# Mutating a nanobody against a SnoaL-like protein

The target was a SnoaL-like domain-containing protein from Rhizobiaceae.

Target sequence: MNQSAGADNRRNTVTQLSTSKWHRLAYRVTRSAFSRNNNGENDMSVEDNKRIVREFCNHFKTSNADGLIDGMTEDATWWVNGKPHLFPSAGTKTKTEAASMFRNMFTAYSNGLDMKVINLIGEGDSIAAEARSQATTKSGKIYENEYFILFKIRDGKIASAREYTDPMHVQETFG

Starting nanobody, numbered sequentially along the chain: DVQLQASGGGSVQAGGSLRLSCVASQNLFFFFSMGWYRQVPGSQRERVALINFFRISYAGSVEGRFTISRDNAKNSIYLQMNNLKPEDSAVYYCRAKGFGDYWGQGTQVTVSS

Computed backbone of the complex, before any changes:
Amino acid sequence: MNQSAGADNRRNTVTQLSTSKWHRLAYRVTRSAFSRNNNGENDMSVEDNKRIVREFCNHFKTSNADGLIDGMTEDATWWVNGKPHLFPSAGTKTKTEAASMFRNMFTAYSNGLDMKVINLIGEGDSIAAEARSQATTKSGKIYENEYFILFKIRDGKIASAREYTDPMHVQETFG
Amino acid sequence: DVQLQASGGGSVQAGGSLRLSCVASQNLFFFFSMGWYRQVPGSQRERVALINFFRISYAGSVEGRFTISRDNAKNSIYLQMNNLKPEDSAVYYCRAKGFGDYWGQGTQVTVSS
């Protein structure tokens, strides 16, 4: 099922609880906050950001376009490598355009797009994902692509994605 | 529910020019190749011009005379046809392939000698 996002009080509640319970922990965390936020909130949440990216990628497997869209900020962008004069899908898309692409893409697969995360590397609000995908088209072709995607996370959601993929295999499968 | 609307055909004397247009009902980023094909009755459709990831390419019989172009803001592709010959007379179709394979309705081009 879709992740809890947006005004999800679970994340806020945990933070409020740890900050609202005072005193001894706050002092040690405050000296640690002198250095605790040496990388800011994002270093303390790098593993959370990795989890966000894994959950985001799982929505492809279940053809959950709403989950993908809900996992993106309102101003999110999605960029795909390539030469737009030859490959119009290349370049930057708004959230609305990306949403349309996700919905259209899912009409082509018989059983979703299995987006497997191979490696995640994180620093601050950046998560770099190495991934591979596997799908069978409704016509029976096998689609298997490779990806490197730089995600920027903001407020627990994808604020931007820069996708590097193999346009030759896209062309072979769908062109 | 992707629709392609081709237009711009007509009659012209040999040596003349025509410009075909094809408007898609959706953003062109849905497509991984787009092009123009033509068909004379009793023959198969032949590719005239194509844009894909690798190149823009043309049939040898039209190279240097025809130019495909794309305007992403208008969801359109075009075929500028110069120095037309009677052999260019055909029904012209636009095609767009992505997660589906879509054809426009034809537009007739007739070139008189």
């Amino acid at each position: 099922m879709n992740q809890s996002a947006g005004a999800d009080n679970r994340r806020n509640t945990v933070t409020q609880l740890s900050t609202s319970k005072w005193h001894r922990l706050a002092y040690r965390v405050t000296r640690s906050a002198f250095s605790r936020n040496n990388n800011g909130e994002n270093d303390m949440s790098v593993e959370d950001n990795k989890r966000i990216v894994r959950e985001f990628c799982n929505h492809f497997k279940t053809s959950n376009a709403d989950g993908l869209i809900d996992g993106m900020t309102e101003d999110a962008t999605w960029w795909v490598n390539g030469k737009p004069h030859l490959f119009p899908s290349a370049g930057t898309k708004t959230k609305t355009e990306a949403a349309s692409m996700f919905r259209n893409m899912f009409t082509a697969y018989s059983n979703g797009l299995d987006m497997k995360v191979i490696n995640l590397i994180g620093e601050g609000d950046s998560i770099a994902a190495e991934a591979r995908s596997q799908a069978t088209t409704k016509s029976g072709k096998i689609y298997e692509n490779e990806y490197f995607i730089l995600f920027k996370i903001r407020d627990g959601k994808i604020a931007s994605a820069r996708e590097y993929t193999d346009p030759m295999h896209v062309q072979e499968t769908f062109g | 529910d992707v629709q392609l609307q081709a237009s711009g055909g007509g009659s012209v004397q040999a040596g003349g020019s025509l410009r075909l247009s094809c408007v898609a009902s959706q953003n062109l980023f849905f497509f991984f190749s787009m092009g123009w094909y033509r068909q004379v009755p009793g023959s198969q459709r032949e590719r005239v011009a194509l844009i894909n990831f690798f190149r823009i390419s043309y049939a040898g019989s039209v190279e240097g005379r025809f130019t495909i172009s794309r305007d992403n803001a208008k969801n359109s592709i075009y075929l500028q046809m110069n120095n037309l010959k009677p052999e260019d007379s055909a029904v012209y179709y636009c095609r767009a392939k992505g997660f589906g394979d879509y054809w426009g309705q034809g537009t007739q081009v007739t070139v008189s000698s």

All structures and binding effects here came from computation, not measurement.

## The aromatic residues of the CDRs

The first variant combined R55M in CDR2 with G98L and F99E in CDR3, and predicted binding moved downward. Binder R55 and G98 had only grazed the target, but F99 had rested against target M101, N104, M105, A108 and F174. The variant could not be placed reliably, so its contacts were unknown. A charged glutamate on that largely nonpolar patch was a plausible cause, though the mutations were not separated.

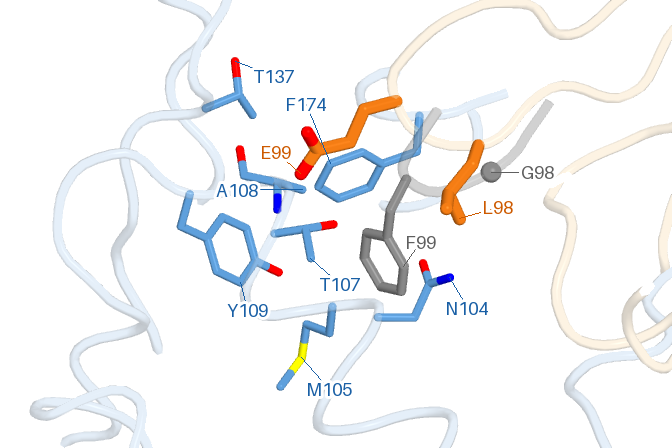
F99E and G98L on the earlier pose near target N104, M105, A108 and F174, with old side chains gray, new ones orange and target residues blue. Each close-up shows one of several predicted models, with close polar atoms joined by dashes; only those that persist from model to model count as bonds in the text.

F30T in CDR1, with I51L and F54W in CDR2, strongly disfavored binding in the prediction. Binder F30 had lain against target S100, M101 and N104, I51 against L86, and F54 against M168 and Q171. No dependable pose emerged. Removing one ring while enlarging another may have upset the fit.

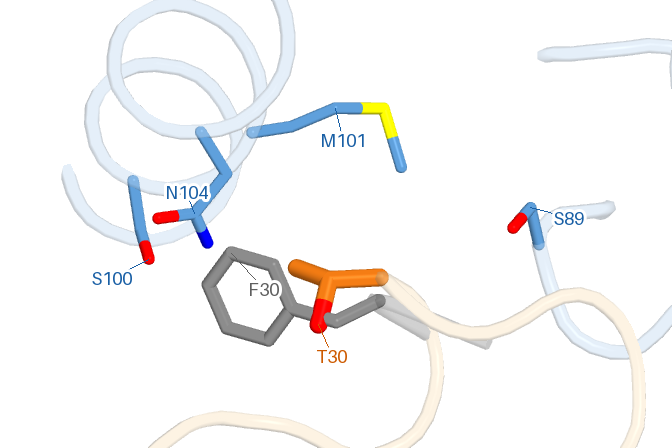
F30T beside target S100, M101 and N104.

F29Y, F53E and F54Y were together predicted to be unfavorable for binding. Binder F29 had touched target S89, K93, E97 and M101. F53 had sat against target F87, P167, V170 and Q171, with a backbone hydrogen bond to Q171. The new arrangement was uncertain, but burying glutamate in such greasy surroundings would probably be costly.

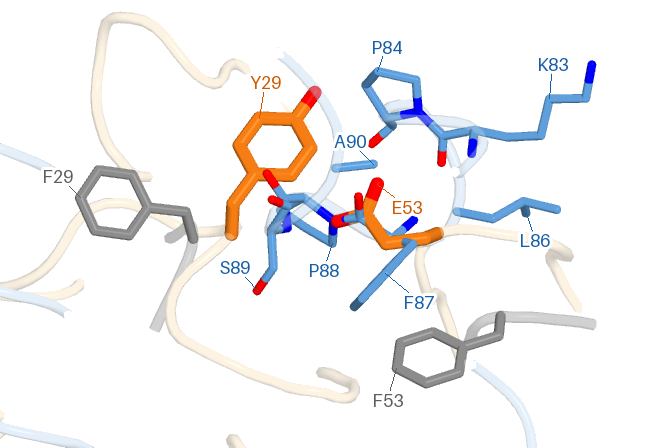
F29Y and F53E on the earlier pose, near target L86, F87, P88 and S89.

Introduced alone into the best design so far, still the starting sequence, F53M greatly loosened predicted binding and left no trustworthy pose. Methionine is nonpolar, so hydrophobicity alone seemed insufficient at binder position 53. Its flexible chain may have fitted poorly against target F87 and P167.

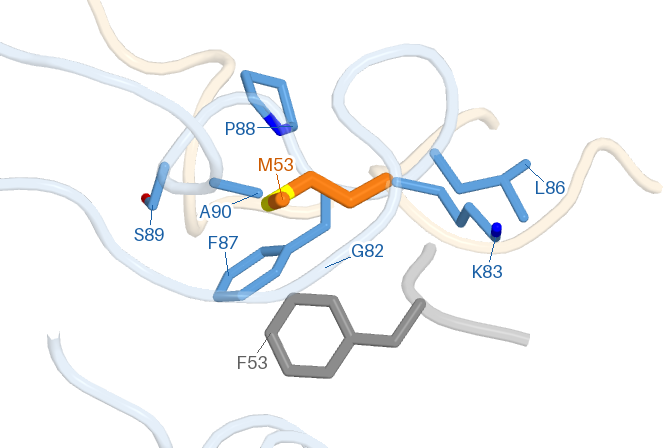
F53M on the earlier pose, near target L86, F87 and P88.

## The target's helices and C-terminus

With F31T, F54L and K97G, predicted binding stayed about level, and the starting design was kept. Binder position 31 remained marginal, and L54 met target M168 and Q171 just as phenylalanine had. G97 gave up the lysine's hydrogen bond to the backbone of target G175, the C-terminal residue. New hydrogen bonds, from binder F29 to target S89 and binder Y102 to target N104, may have compensated.

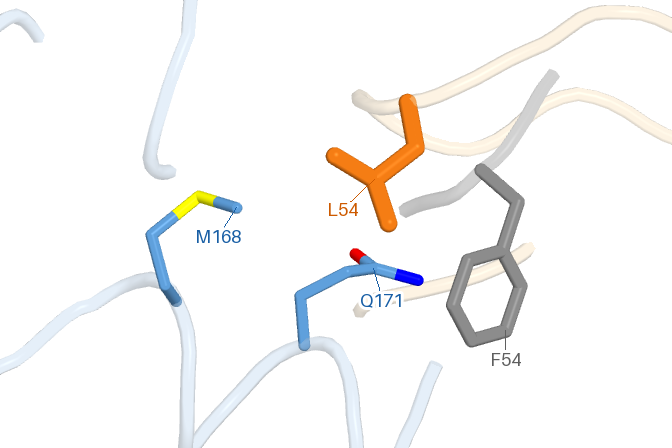
F54L against target M168 and Q171, with the old binder laid onto the new pose.

The combination of F29T, S33Q and F99W heavily disfavored modelled binding, and no convincing complex formed. Threonine removed the ring that had reached target K93 and E97. Glutamine and tryptophan added bulk where binder S33 had met target G175 and F99 had met M105 and F174. Either lost contact or crowding could have been responsible.

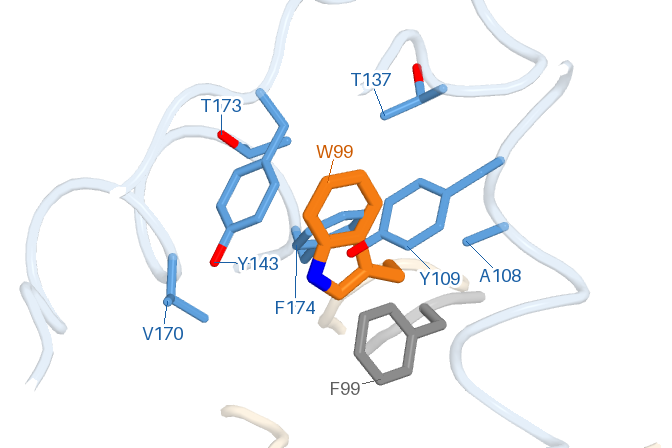
F99W on the earlier pose, near target A108, Y109 and F174.

F30Y with I56L was computed to be roughly neutral for binding and was not carried forward. Binder Y30 kept the contacts with target S100, M101 and N104 and added a hydrogen bond to S100, while binder N27 gained one to target E97. L56 lost a faint contact with target L86. Extra hydrogen bonds need not help, since polar groups give up water to form them.

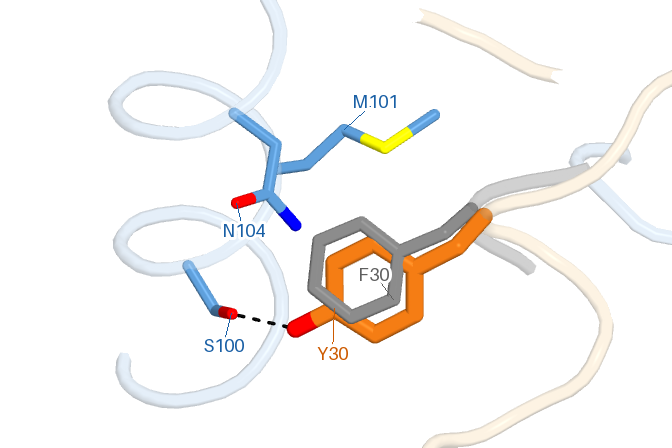
F30Y beside target S100, M101 and N104.

Built into the best design so far, F99G sharply weakened predicted binding, and the binder no longer settled into a clear position. This single mutation showed that position 99 mattered. Glycine removed the ring covering target M105, A108 and F174, and may also have made CDR3 floppier.

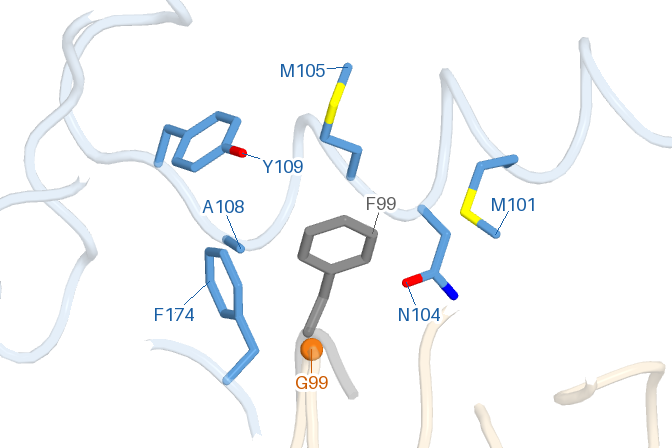
F99G on the earlier pose, near target M101, N104, M105, A108 and F174.

## The target's loop from P84 to S89

F31K, F32I and I51T sent predicted binding steeply downward. Binder F31 had been peripheral, but F32 had bridged target F87 and S89 to V170 and F174, and I51 had leaned on target L86. Without a reliable pose the cause remained open, although losing an aromatic ring between two target phenylalanines was a reasonable suspect.

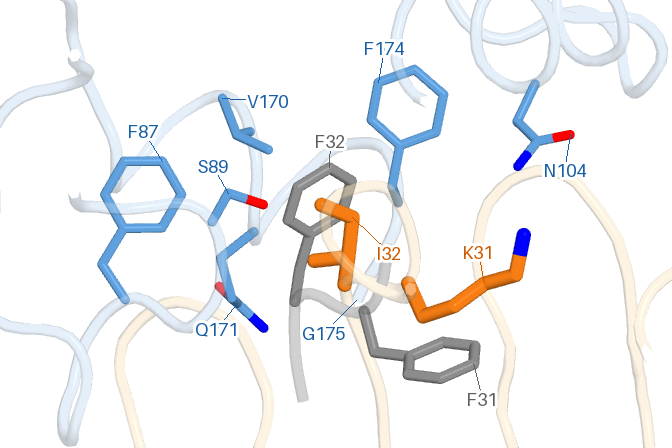
F32I and F31K near target F87, S89, V170 and F174.

F53V, G98D and F99Y, within CDR2 and CDR3, strongly disfavored predicted binding and left the pose unresolved. Valine may have been too small to span target F87 and P167, and aspartate put a charge near target F174. The tyrosine could not be judged separately.

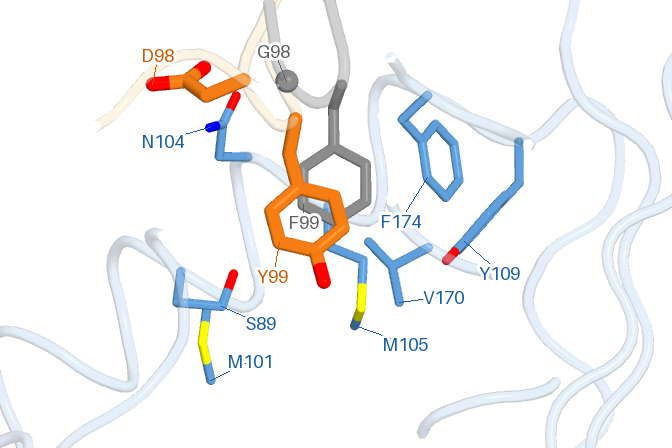
F99Y and G98D near target N104, M105, Y109 and F174.

F53P with I56T was about neutral for predicted binding, so the starting design remained. The binder shifted: P53 rested on target L86 and P88, giving up the phenylalanine's contacts, including the hydrogen bond to Q171. T56 made no lasting contact. Binder F54 left target M168, while binder Q26 and F29 gained hydrogen bonds to target S100 and S89. The shift appeared to trade one set of contacts for another.

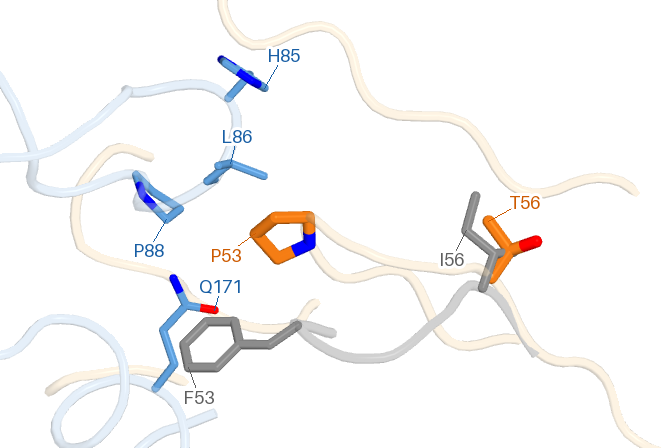
F53P and I56T near target H85, L86, P88 and Q171, with the old binder laid onto the new pose.

## The surfaces around target N104 and Q171

Engineered into the starting sequence, F30W tightened predicted binding and gave a new best design so far. The larger ring kept target S100, M101 and N104 and also reached K93. Binder F29 lost touch with target M101 but gained a backbone-to-backbone hydrogen bond with S89. Broader coverage or a slight reseating of CDR1 could explain the gain.

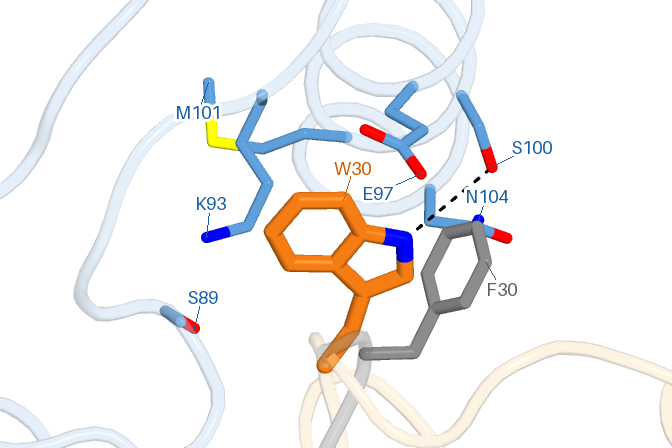
F30W among target K93, E97, S100, M101 and N104.

Next came W30G with F53I, and predicted binding moved upward again, so both were kept. Binder G30 made no consistent contact, and F29 lost its new bond to target S89. I53 touched target F87, V170 and Q171 and preserved the backbone hydrogen bond to Q171. Binder F54 gained target P167, and framework R70 bonded to the backbone of target L86.

The contacts did not clearly explain the improvement. Branched isoleucine may have fitted well, or glycine may have relaxed CDR1. Either way, a ring at position 30 was dispensable in this combination.

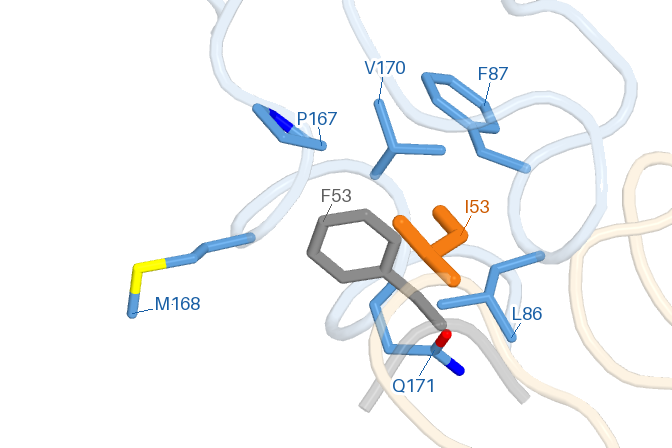
F53I near target F87, P167, V170 and Q171.

Adding N27K, F54L and F99Y favored binding in the prediction, and this variant became the best design so far. Binder K27 lost the asparagine's hydrogen bond to target S100 and only brushed E97, while binder Q26 gained a bond to target N104. L54 kept target M168 and Q171, and I53 took over its contact with P167, leaving V170. Y99 covered target N104, M105, A108 and F174 as phenylalanine had.

No single mutation could take the credit. However, F99Y had also appeared in a much poorer variant, suggesting that its companions or the surrounding sequence had caused that loss.

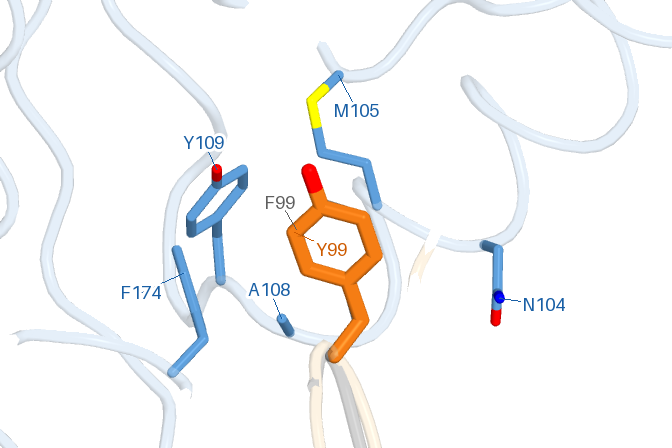
F99Y against target N104, M105, A108 and F174.

I53F, K97Q and Y99F were together highly unfavorable for predicted binding and were discarded. No secure pose remained. Two mutations restored starting residues, and the third removed the lysine bonded to target G175. Because a variant containing K97G had been tolerated, that bond alone was an incomplete explanation; F53 may no longer have suited the altered loops.

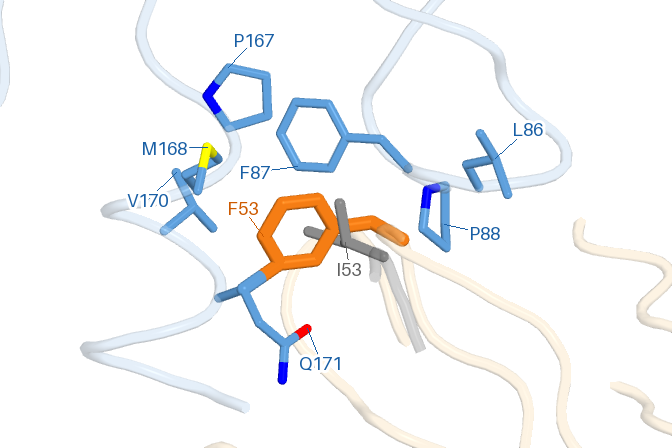
I53F near target F87, P167, V170 and Q171.

## The whole interface

The best design overall carried N27K, F30G, F53I, F54L and F99Y. Its predicted binding was far better than the start's, with moderate confidence in the modelled interface.

Final sequence: DVQLQASGGGSVQAGGSLRLSCVASQKLFGFFSMGWYRQVPGSQRERVALINILRISYAGSVEGRFTISRDNAKNSIYLQMNNLKPEDSAVYYCRAKGYGDYWGQGTQVTVSS

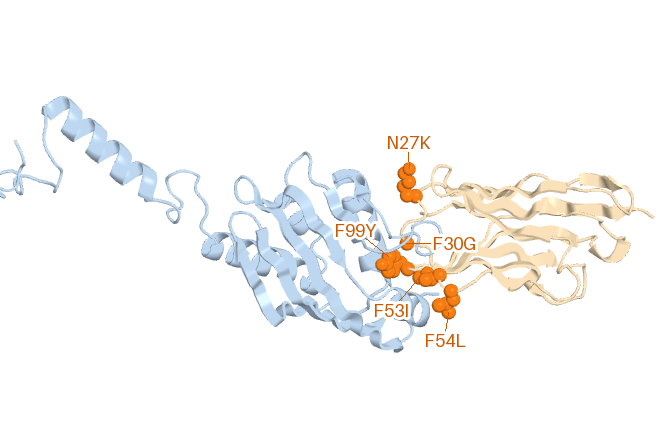
The final complex, with the target pale blue, the binder pale orange and the side chains that differ from the start as orange spheres.

The predictions favored a largely nonpolar core. At binder position 99, phenylalanine or tyrosine covered target M105, A108 and F174, and F32 lay against target F87, V170 and F174. Isoleucine at binder position 53 and leucine at 54 suited the surface around target P167, M168 and Q171. Binder F29 rested on target K93 and E97, while position 30 accepted anything from an aromatic ring to glycine, depending on context.

Hydrogen bonds surrounded that core: binder Q26 to target N104, F29 to S89, I53 to Q171, K97 to G175, and framework R70 and N72 to the backbone of H85 and P84.

The clearest mutations to avoid were glycine at binder position 99 and methionine at 53, each predicted to be very damaging alone. Acidic residues at 53, 98 or 99, and smaller side chains at 29 or 32, also looked unpromising, though they were tried only in combinations.